Reading the interface between a minibinder and Avd

Our target was Avd, a diversity-generating retroelement protein from Selenomonas sp., and the sequence used may be just one domain of it. The site was a largely helical surface that mixed acidic side chains with hydrophobic ones.

Target sequence: MNEEEQVSREEMAEHLARKEPALQIMNKDYENQRAQTFAHAHNPLILRTKLTELAEYSHIALQQFPKRERFILCADIKNAVFDALKLTIRMERRYHKKTTLQDIDVEIDFLRVLIRESCNLGYITPSHSRDWMRHVDECGAILGGLMKYFNNR

Starting minibinder, 91 residues: KLSYRKRYAIRKVLERIERLYNRYSSDGDLTEEDRRAFRRYLRRAARAVARFIRSSGGDDDRANLAKFIVAVREISRQFVEDIERLRRRRR

Folding the sequences together gives this model.
């Protein structure tokens, strides 16, 4: 079930609960399920956790890069991941999250381009590039859900 | 038009340029050859930024962003290569 269907279902459940006292008991169970789903899909801590895992993966992957890239490509990849983490912490503290989420999205796009370029330059294999990109895409999917949720507010 | 995403991307590149400048100027004394290398870097980066600003928006934004990032990475690589060569000759 995608996040758009889940948000629409939440709105419908709240409407129905207001109309029927018996549905209030069912709505409590739905609210618990919705809260758990929201915490998993839209919780900024989940994005922070996944970005931390990506940073650990990236640290290892960067060890095979040539030393001439230390202050260019390696630095750019490290900065993109850590800037995304910093922005995620900032997003947790802000009332209006839209621009901060857009900034994180740009950092994710930076990472995708830089990983692809790393493969094009021969520093990583195509198989390694796909695996690294999968970690990035996990972060992107979580971010996409947060963006949809907060754009509707 | 210059989207918020494009402005953010340009700022990231400018921050990279600043970090590289600070790295090689931390000893305090840049030679004139060092300054010429940095001016070439800035001029090439400025041209890349100008092309990116003029680029179309929409679905082409990802392709234009990729071209921008790759171009600036290559320009930065050339600058680092040039400045490191100059520093080796001074040893």
């Amino acid at each position: 079930m995608n996040e758009e269907e889940q948000v629409s279902r939440e709105e419908m459940a709240e409407h129905l609960a207001r109309k029927e006292p018996a549905l209030q008991i069912m709505n409590k169970d739905y609210e618990n399920q919705r809260a758990q789903t929201f915490a998993h899909a839209h919780n900024p801590l989940i994005l922070r956790t996944k970005l931390t895992e990506l940073a650990e993966y990236s640290h290892i992957a960067l060890q095979q890069f040539p030393k001439r890239e230390r202050f260019i490509l390696c630095a750019d990849i490290k900065n993109a991941v850590f800037d995304a983490l910093k922005l995620t912490i900032r997003m947790e503290r802000r009332y209006h999250k839209k621009t901060t989420l857009q900034d994180i999205d740009v950092e994710i796009d930076f990472l995708r381009v830089l990983i692809r370029e790393s493969c094009n330059l021969g520093y990583i294999t195509p198989s390694h590039s796909r695996d690294w990109m999968r970690h990035v895409d996990e972060c992107g999917a979580i971010l996409g859900g947060l963006m949809k949720y907060f754009n509707n507010r | 038009k210059l989207s918020y995403r494009k402005r953010y991307a340009i700022r990231k590149v400018l921050e990279r340029i600043e970090r590289l400048y600070n790295r090689y100027s931390s000893d305090g004394d840049l030679t004139e050859e060092d300054r010429r290398a940095f001016r070439r870097y800035l001029r090439r980066a400025a041209r890349a930024v100008a092309r990116f600003i003029r680029s179309s928006g929409g679905d082409d934004d990802r392709a234009n962003l990729a071209k921008f990032i790759v171009a600036v990475r290559e320009i930065s690589r050339q600058f680092v290569e040039d400045i490191e060569r100059l520093r080796r000759r001074r040893r």

All structures and binding effects here were computed, not measured, and may be mistaken.

The binder met the target through its first and third helices. Helix 1 ran from the target's Asp103 and Val106 toward Asp76 and Phe71, while helix 3 passed over Asp109, Phe110 and Val113 toward Ile72. Each design was built from the current lead, initially the starting sequence, and compared with it. Every mutation was in the binder.

We began with p.Tyr8Asp and p.Ala66Val. All told, this variant was predicted to bind far more weakly. In helix 1, Tyr8 had rested against the target's Asp103, Val106 and Glu107, hydrogen bonding to Glu107; in helix 3, Ala66 had touched Val113. The variant could not be placed reliably on the target. An aspartate among acids was a plausible cause, though valine may have contributed.

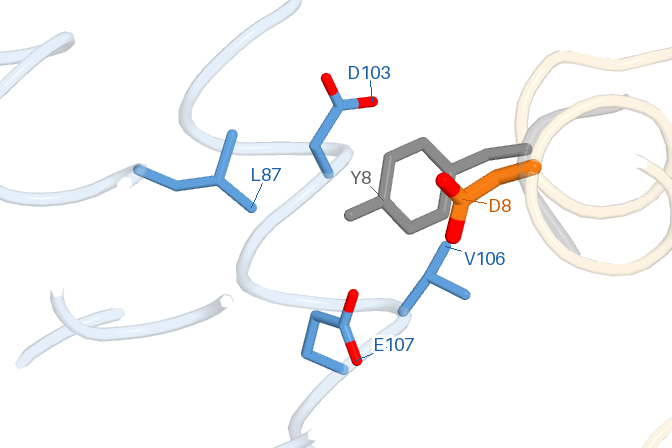
The p.Tyr8Asp site overlaid on the earlier pose near target Leu87, Asp103, Val106 and Glu107, with the old side chain gray, the new one orange and target residues blue. Each close-up shows one of several predicted models, with close polar atoms joined by dashes; a bond that most other predictions lack is treated as absent in the text.

Next came p.Arg5Ser with p.Tyr8Asp. Modelled binding strength seemed far lower than for the current lead. Arg5, in helix 1, had formed salt bridges with the target's Asp105 and Asp109. Again no trustworthy pose emerged. Removing a positive charge while adding a negative one probably suited this acidic surface poorly.

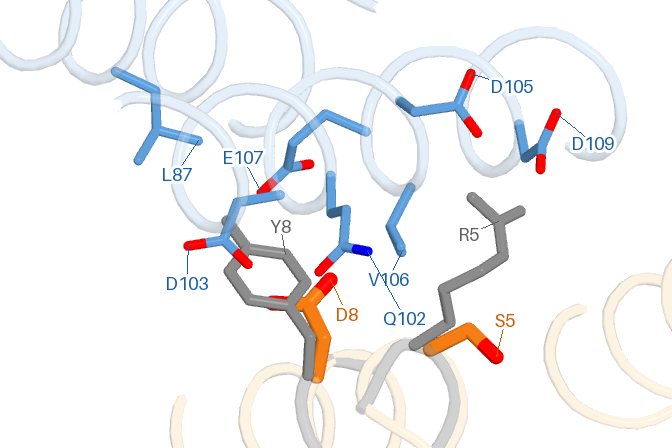
Mutations p.Arg5Ser and p.Tyr8Asp overlaid on the earlier pose near target Asp103, Asp105, Glu107 and Asp109.

Per the model, binding after p.Tyr4Thr and p.Tyr8Arg moved neither up nor down. Tyr4, early in helix 1, had contacted the target's Thr99, Gln102 and Asp103, whereas threonine only grazed the surface. Arg8 stayed against Val106 and formed salt bridges with Asp103 and Glu107. These may have offset the loss of the aromatic rings, but the current lead was unchanged.

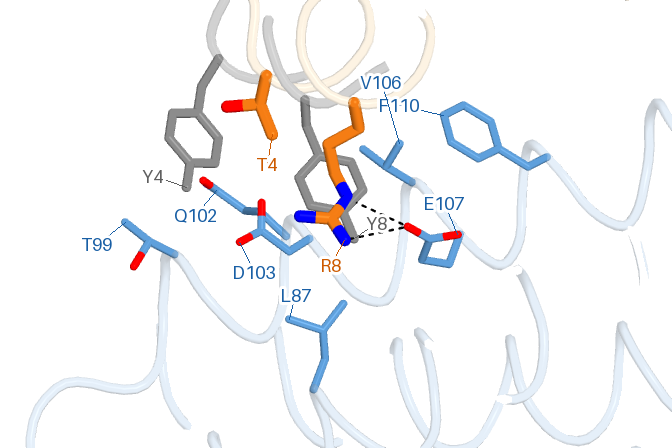
Mutations p.Tyr4Thr and p.Tyr8Arg beside target Thr99, Gln102, Asp103 and Glu107.

Our calculations indicated that p.Val13Ile with p.Lys67Arg was roughly neutral toward complex formation. The longer Ile13 reached from helix 1 to the target's Phe110, which valine had not steadily touched. Position 67, in helix 3, made no lasting contact with either side chain. The added packing was not enough to displace the current lead.

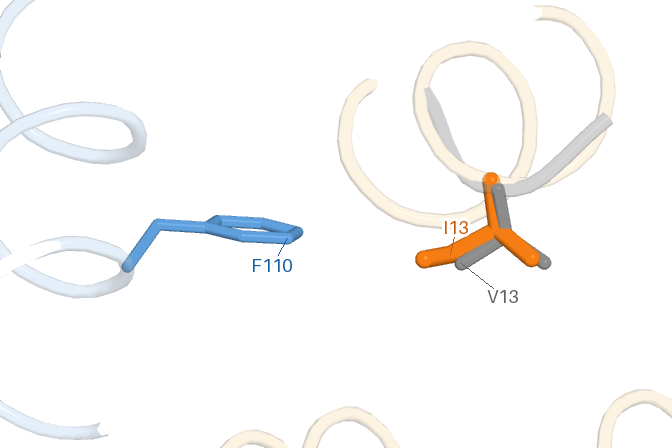
The p.Val13Ile site and target Phe110, with the old binder overlaid on the new pose.

The pair p.Tyr8Pro and p.Ala66Thr was predicted to render the binder less potent than the current lead. Proline retained contact with the target's Val106 but lost Asp103 and Glu107, while Thr66 still touched Val113. The pose shifted too. Proline cannot donate a hydrogen bond and tends to distort helices, and either could have mattered.

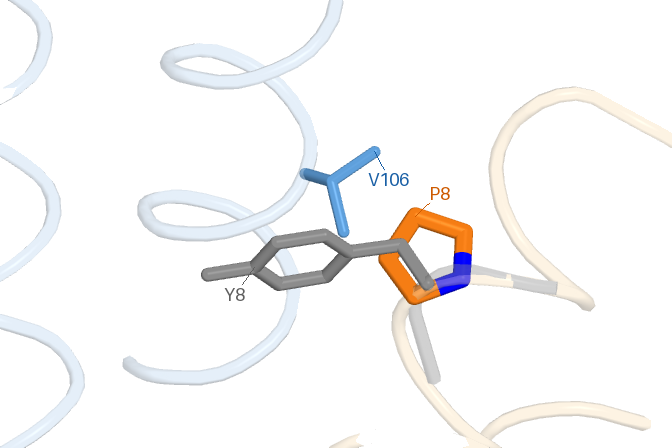
The p.Tyr8Pro site and target Val106, with the old binder overlaid on the new pose.

All told, the p.Leu65Val variant bound more weakly in the model. Leu65, in helix 3, had leaned on the target's Asp109. Valine merely brushed Phe110, and the binder's Ile69 lost contact with Leu114. The shorter side chain seemed unable to span the gap.

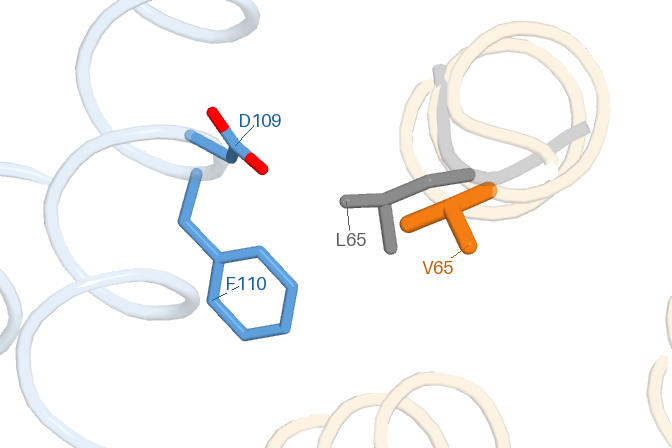
Mutation p.Leu65Val beside target Asp109 and Phe110.

Predicted binding strength for p.Arg19Phe seemed level with the current lead. Arg19, in helix 1, had hardly reached the target's Asn79. Phenylalanine settled against Phe71, and the binder's Arg16 gained hydrogen bonds to the backbone of that target loop. These new contacts brought no clear benefit, and the mutation was not kept.

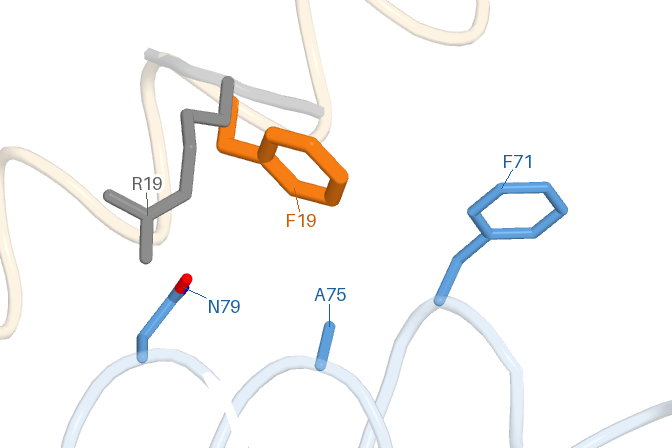
Mutation p.Arg19Phe beside target Phe71, Ala75 and Asn79.

Per the model, binding after p.Val70Leu moved upward. In helix 3, valine had only skimmed the target's Val113 and Glu117, whereas leucine packed against both. Its extra reach probably filled space at the interface, and leucine is also a better helix former. This design became the current lead.

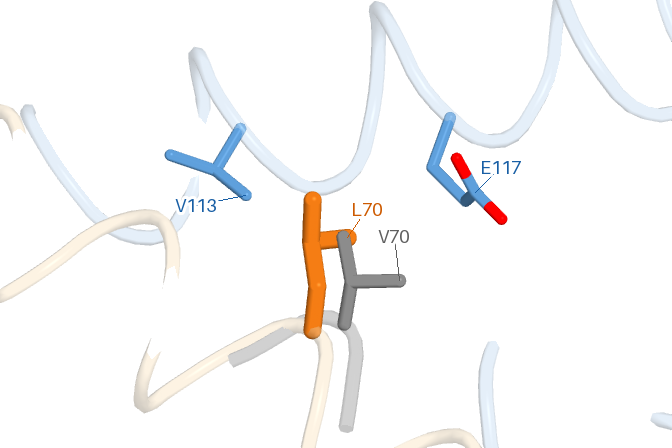
Mutation p.Val70Leu beside target Val113 and Glu117.

Our calculations indicated that p.Arg5Tyr disfavored complex formation. Tyrosine kept the contact with the target's Val106 and hydrogen bonded to Asp109, but the salt bridges to Asp105 and Asp109 were gone. A neutral hydroxyl was apparently a poor substitute for a positive charge between those acids.

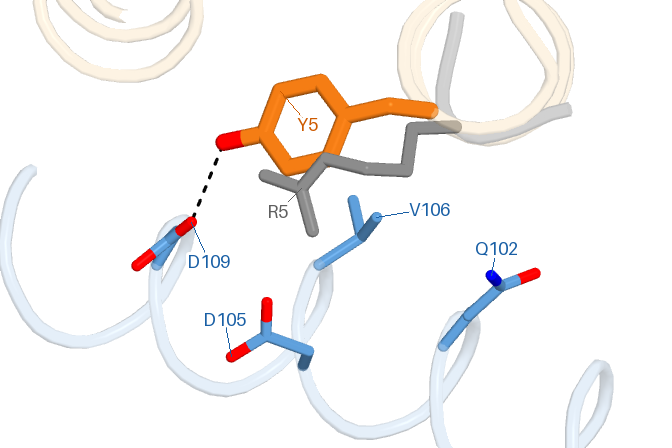
Mutation p.Arg5Tyr beside target Asp105, Val106 and Asp109.

The mutation p.Tyr8Phe was expected to render the binder far less potent than the current lead. The ring still lay against the target's Val106 and Glu107, but the hydrogen bond to Glu107 and the contact with Asp103 disappeared, as did some packing by the binder's Lys12, Leu65 and Ile69. Only a hydroxyl had been removed. Together with the earlier arginine variant, this suggested that position 8 needed to offer Glu107 a polar partner.

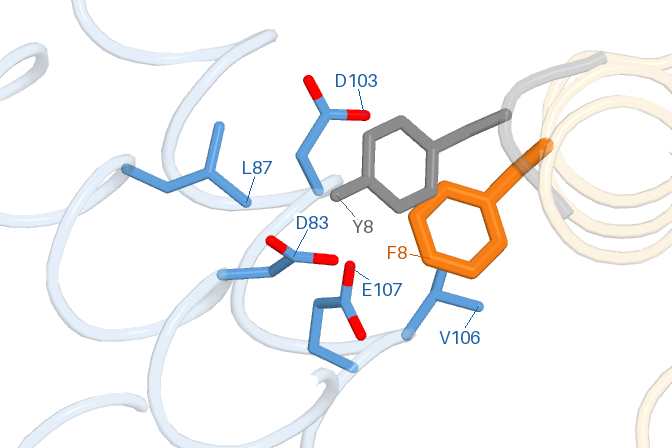
Mutation p.Tyr8Phe beside target Asp103, Val106 and Glu107.

We then tried p.Arg62Ala with p.Arg77Ala, both in helix 3. All told, predicted binding was much weaker. Arg62 had formed a salt bridge with the target's Asp109, despite sitting near its Arg112, and Arg77 had rested on Ile72. Ala62 made no steady contact and Ala77 scarcely reached Ile72. Lost charge and lost reach could each have been responsible.

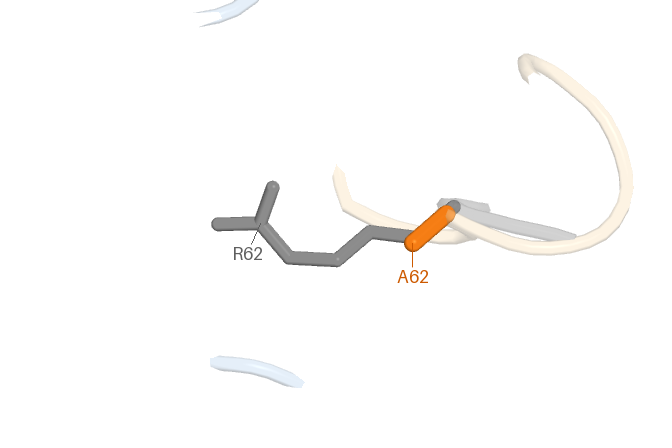
The p.Arg62Ala site, with the old binder overlaid on the new pose and no target residue near enough to draw.

With p.Leu65Phe and p.Ile69Val, computed binding strength seemed level with the current lead. Phe65 spread beyond the target's Asp109 to Val106, Phe110 and Val113. One turn along helix 3, the smaller Val69 retained isoleucine's partners, Phe110, Val113 and Leu114. A gain at one position may have balanced a loss at the other, and neither mutation was kept.

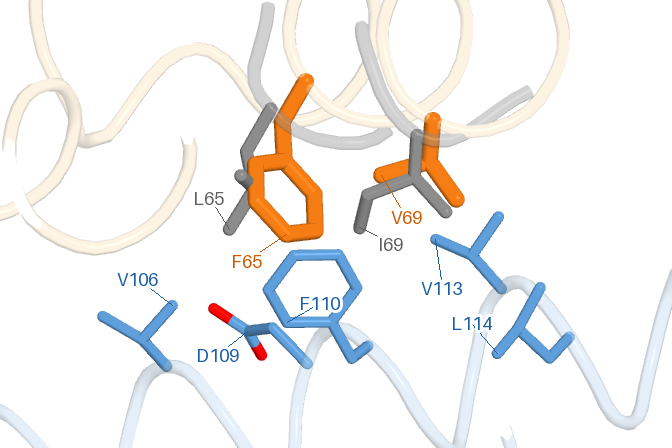
Mutations p.Leu65Phe and p.Ile69Val beside target Val106, Asp109, Phe110, Val113 and Leu114.

Per the model, binding after p.Leu65Glu moved sharply downward. Where leucine had packed against the target's Asp109, glutamate placed a second negative charge. Repulsion, on top of lost hydrophobic contact, would explain why this fared worse than valine had.

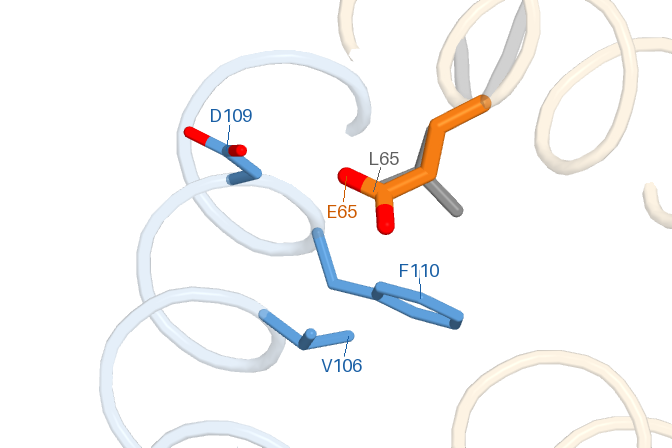
Mutation p.Leu65Glu beside target Val106, Asp109 and Phe110.

Our calculations indicated that p.Lys12Val with p.Leu20Tyr, both in helix 1, was about neutral toward complex formation. Valine gave up lysine's salt bridges to the target's Asp83 and Glu107 but stayed on Phe110. Leu20 had only grazed Phe71, whereas tyrosine packed against Ile72 and hydrogen bonded to its backbone and to Asp76. This may have been an even trade, and the current lead stood.

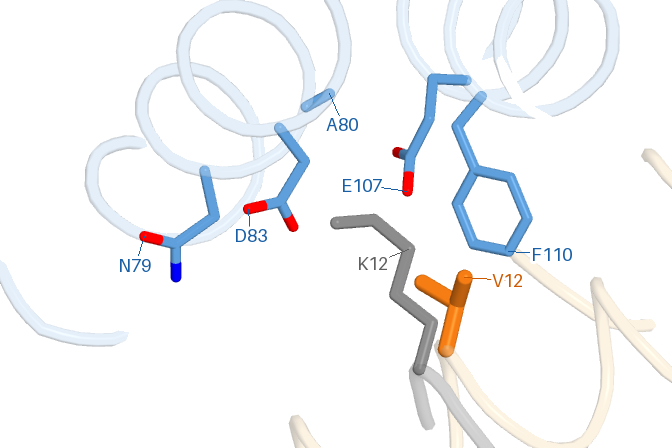
Mutation p.Lys12Val beside target Asp83, Glu107 and Phe110.

The pair p.Arg16Glu and p.Arg77Pro was predicted to render the binder far less potent. Arg16, in helix 1, had formed a salt bridge with the target's Asp76, and Arg77 had contacted Ile72. No dependable pose was found. Charge reversal beside Asp76 and a proline within helix 3 were both plausible causes.

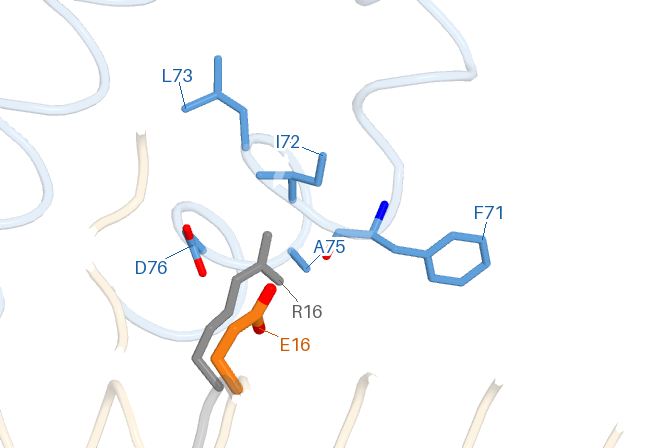
The p.Arg16Glu site overlaid on the earlier pose near target Phe71, Ile72 and Asp76.

All told, the variant with p.Arg11Lys and p.Leu20Phe was predicted to bind more strongly. Position 11, in helix 1, had no steady target contact before or after, and Phe20 only brushed the target's Phe71, as leucine had. The contacts did not explain the gain. Both mutations passed into the current lead.

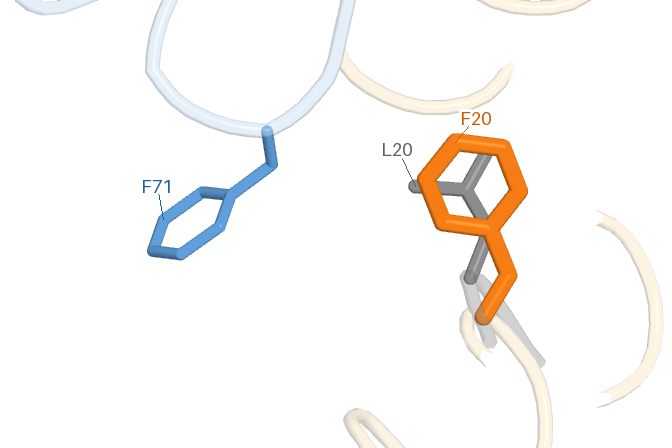
Mutation p.Leu20Phe beside target Phe71.

For p.Arg73Leu with p.Arg77His, modelled binding strength seemed higher than for the current lead. The binder's Arg73, in helix 3, had formed a salt bridge with the target's Glu69; its replacement packed against the target's own Leu73. His77 kept the contact with Ile72 and also packed against and hydrogen bonded to Glu69. The pair thus appeared to add hydrophobic contact while still giving Glu69 a partner. Both were carried forward.

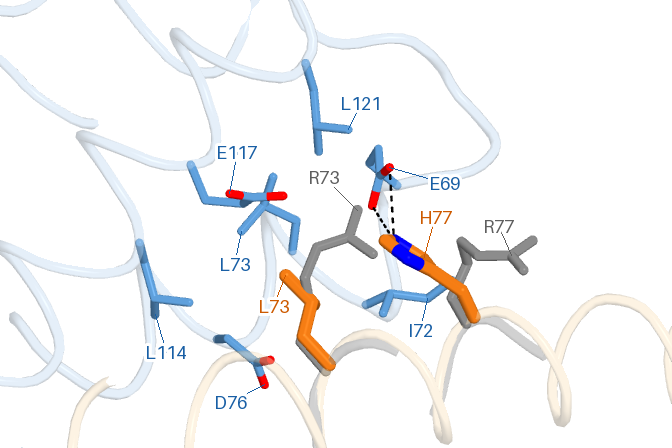
Mutations p.Arg73Leu and p.Arg77His beside target Glu69, Ile72 and Leu73.

Per the model, binding after p.Ala9Val moved downward. Ala9, in helix 1, had sat against the target's Phe110. Valine lost that contact and only skimmed Val106, while the binder's Arg62 and Leu65 stopped packing against Asp109. The branched side chain may have been too bulky for this spot.

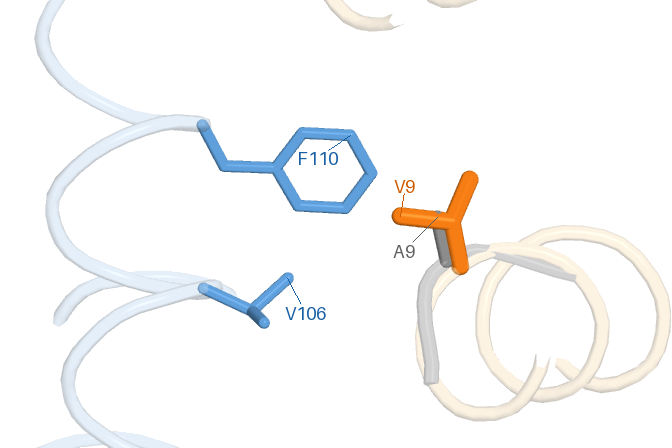
Mutation p.Ala9Val beside target Val106 and Phe110.

The best design therefore carried p.Arg11Lys, p.Leu20Phe, p.Val70Leu, p.Arg73Leu and p.Arg77His. It had a confidently modelled interface and was predicted to bind far better than the start.

Final sequence: KLSYRKRYAIKKVLERIERFYNRYSSDGDLTEEDRRAFRRYLRRAARAVARFIRSSGGDDDRANLAKFILAVLEISHQFVEDIERLRRRRR

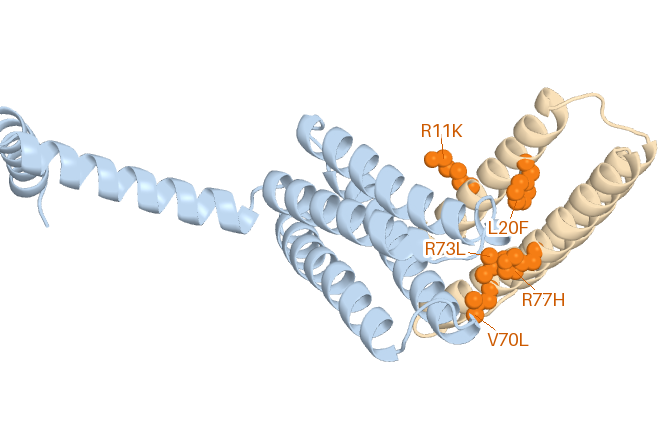
The whole final complex, with the target pale blue, the binder pale orange and side chains that differ from the start as orange spheres.

So what did this target want? Along its acidic stretch, the predictions favored positive charges and hydrogen bond donors: the binder's Arg5 facing Asp105 and Asp109, and Tyr8 facing Glu107. Arginine at position 8 was tolerated in a double mutant. The binder's Arg16 and Arg62 also paired with target acids, although each was changed only alongside another mutation, and Lys12 could be traded away when Tyr20 came with it.

Around the target's Phe110, Val113 and Leu114, the predictions favored hydrophobic side chains of fitting size: a small alanine at binder position 9, leucine rather than valine at 65 and 70, and isoleucine or possibly valine at 69. Farther along, they favored the binder's Leu73 and His77 as a pair, covering the target's Leu73, Ile72 and Glu69. Lys11 with Phe20 also helped, for no evident reason.

The predictions argued against placing acids opposite the target's acids, removing the hydroxyl of the binder's Tyr8 or the charge of its Arg5 and, less certainly, putting proline in the contacting helices. An additional contact alone was no guarantee of better predicted binding.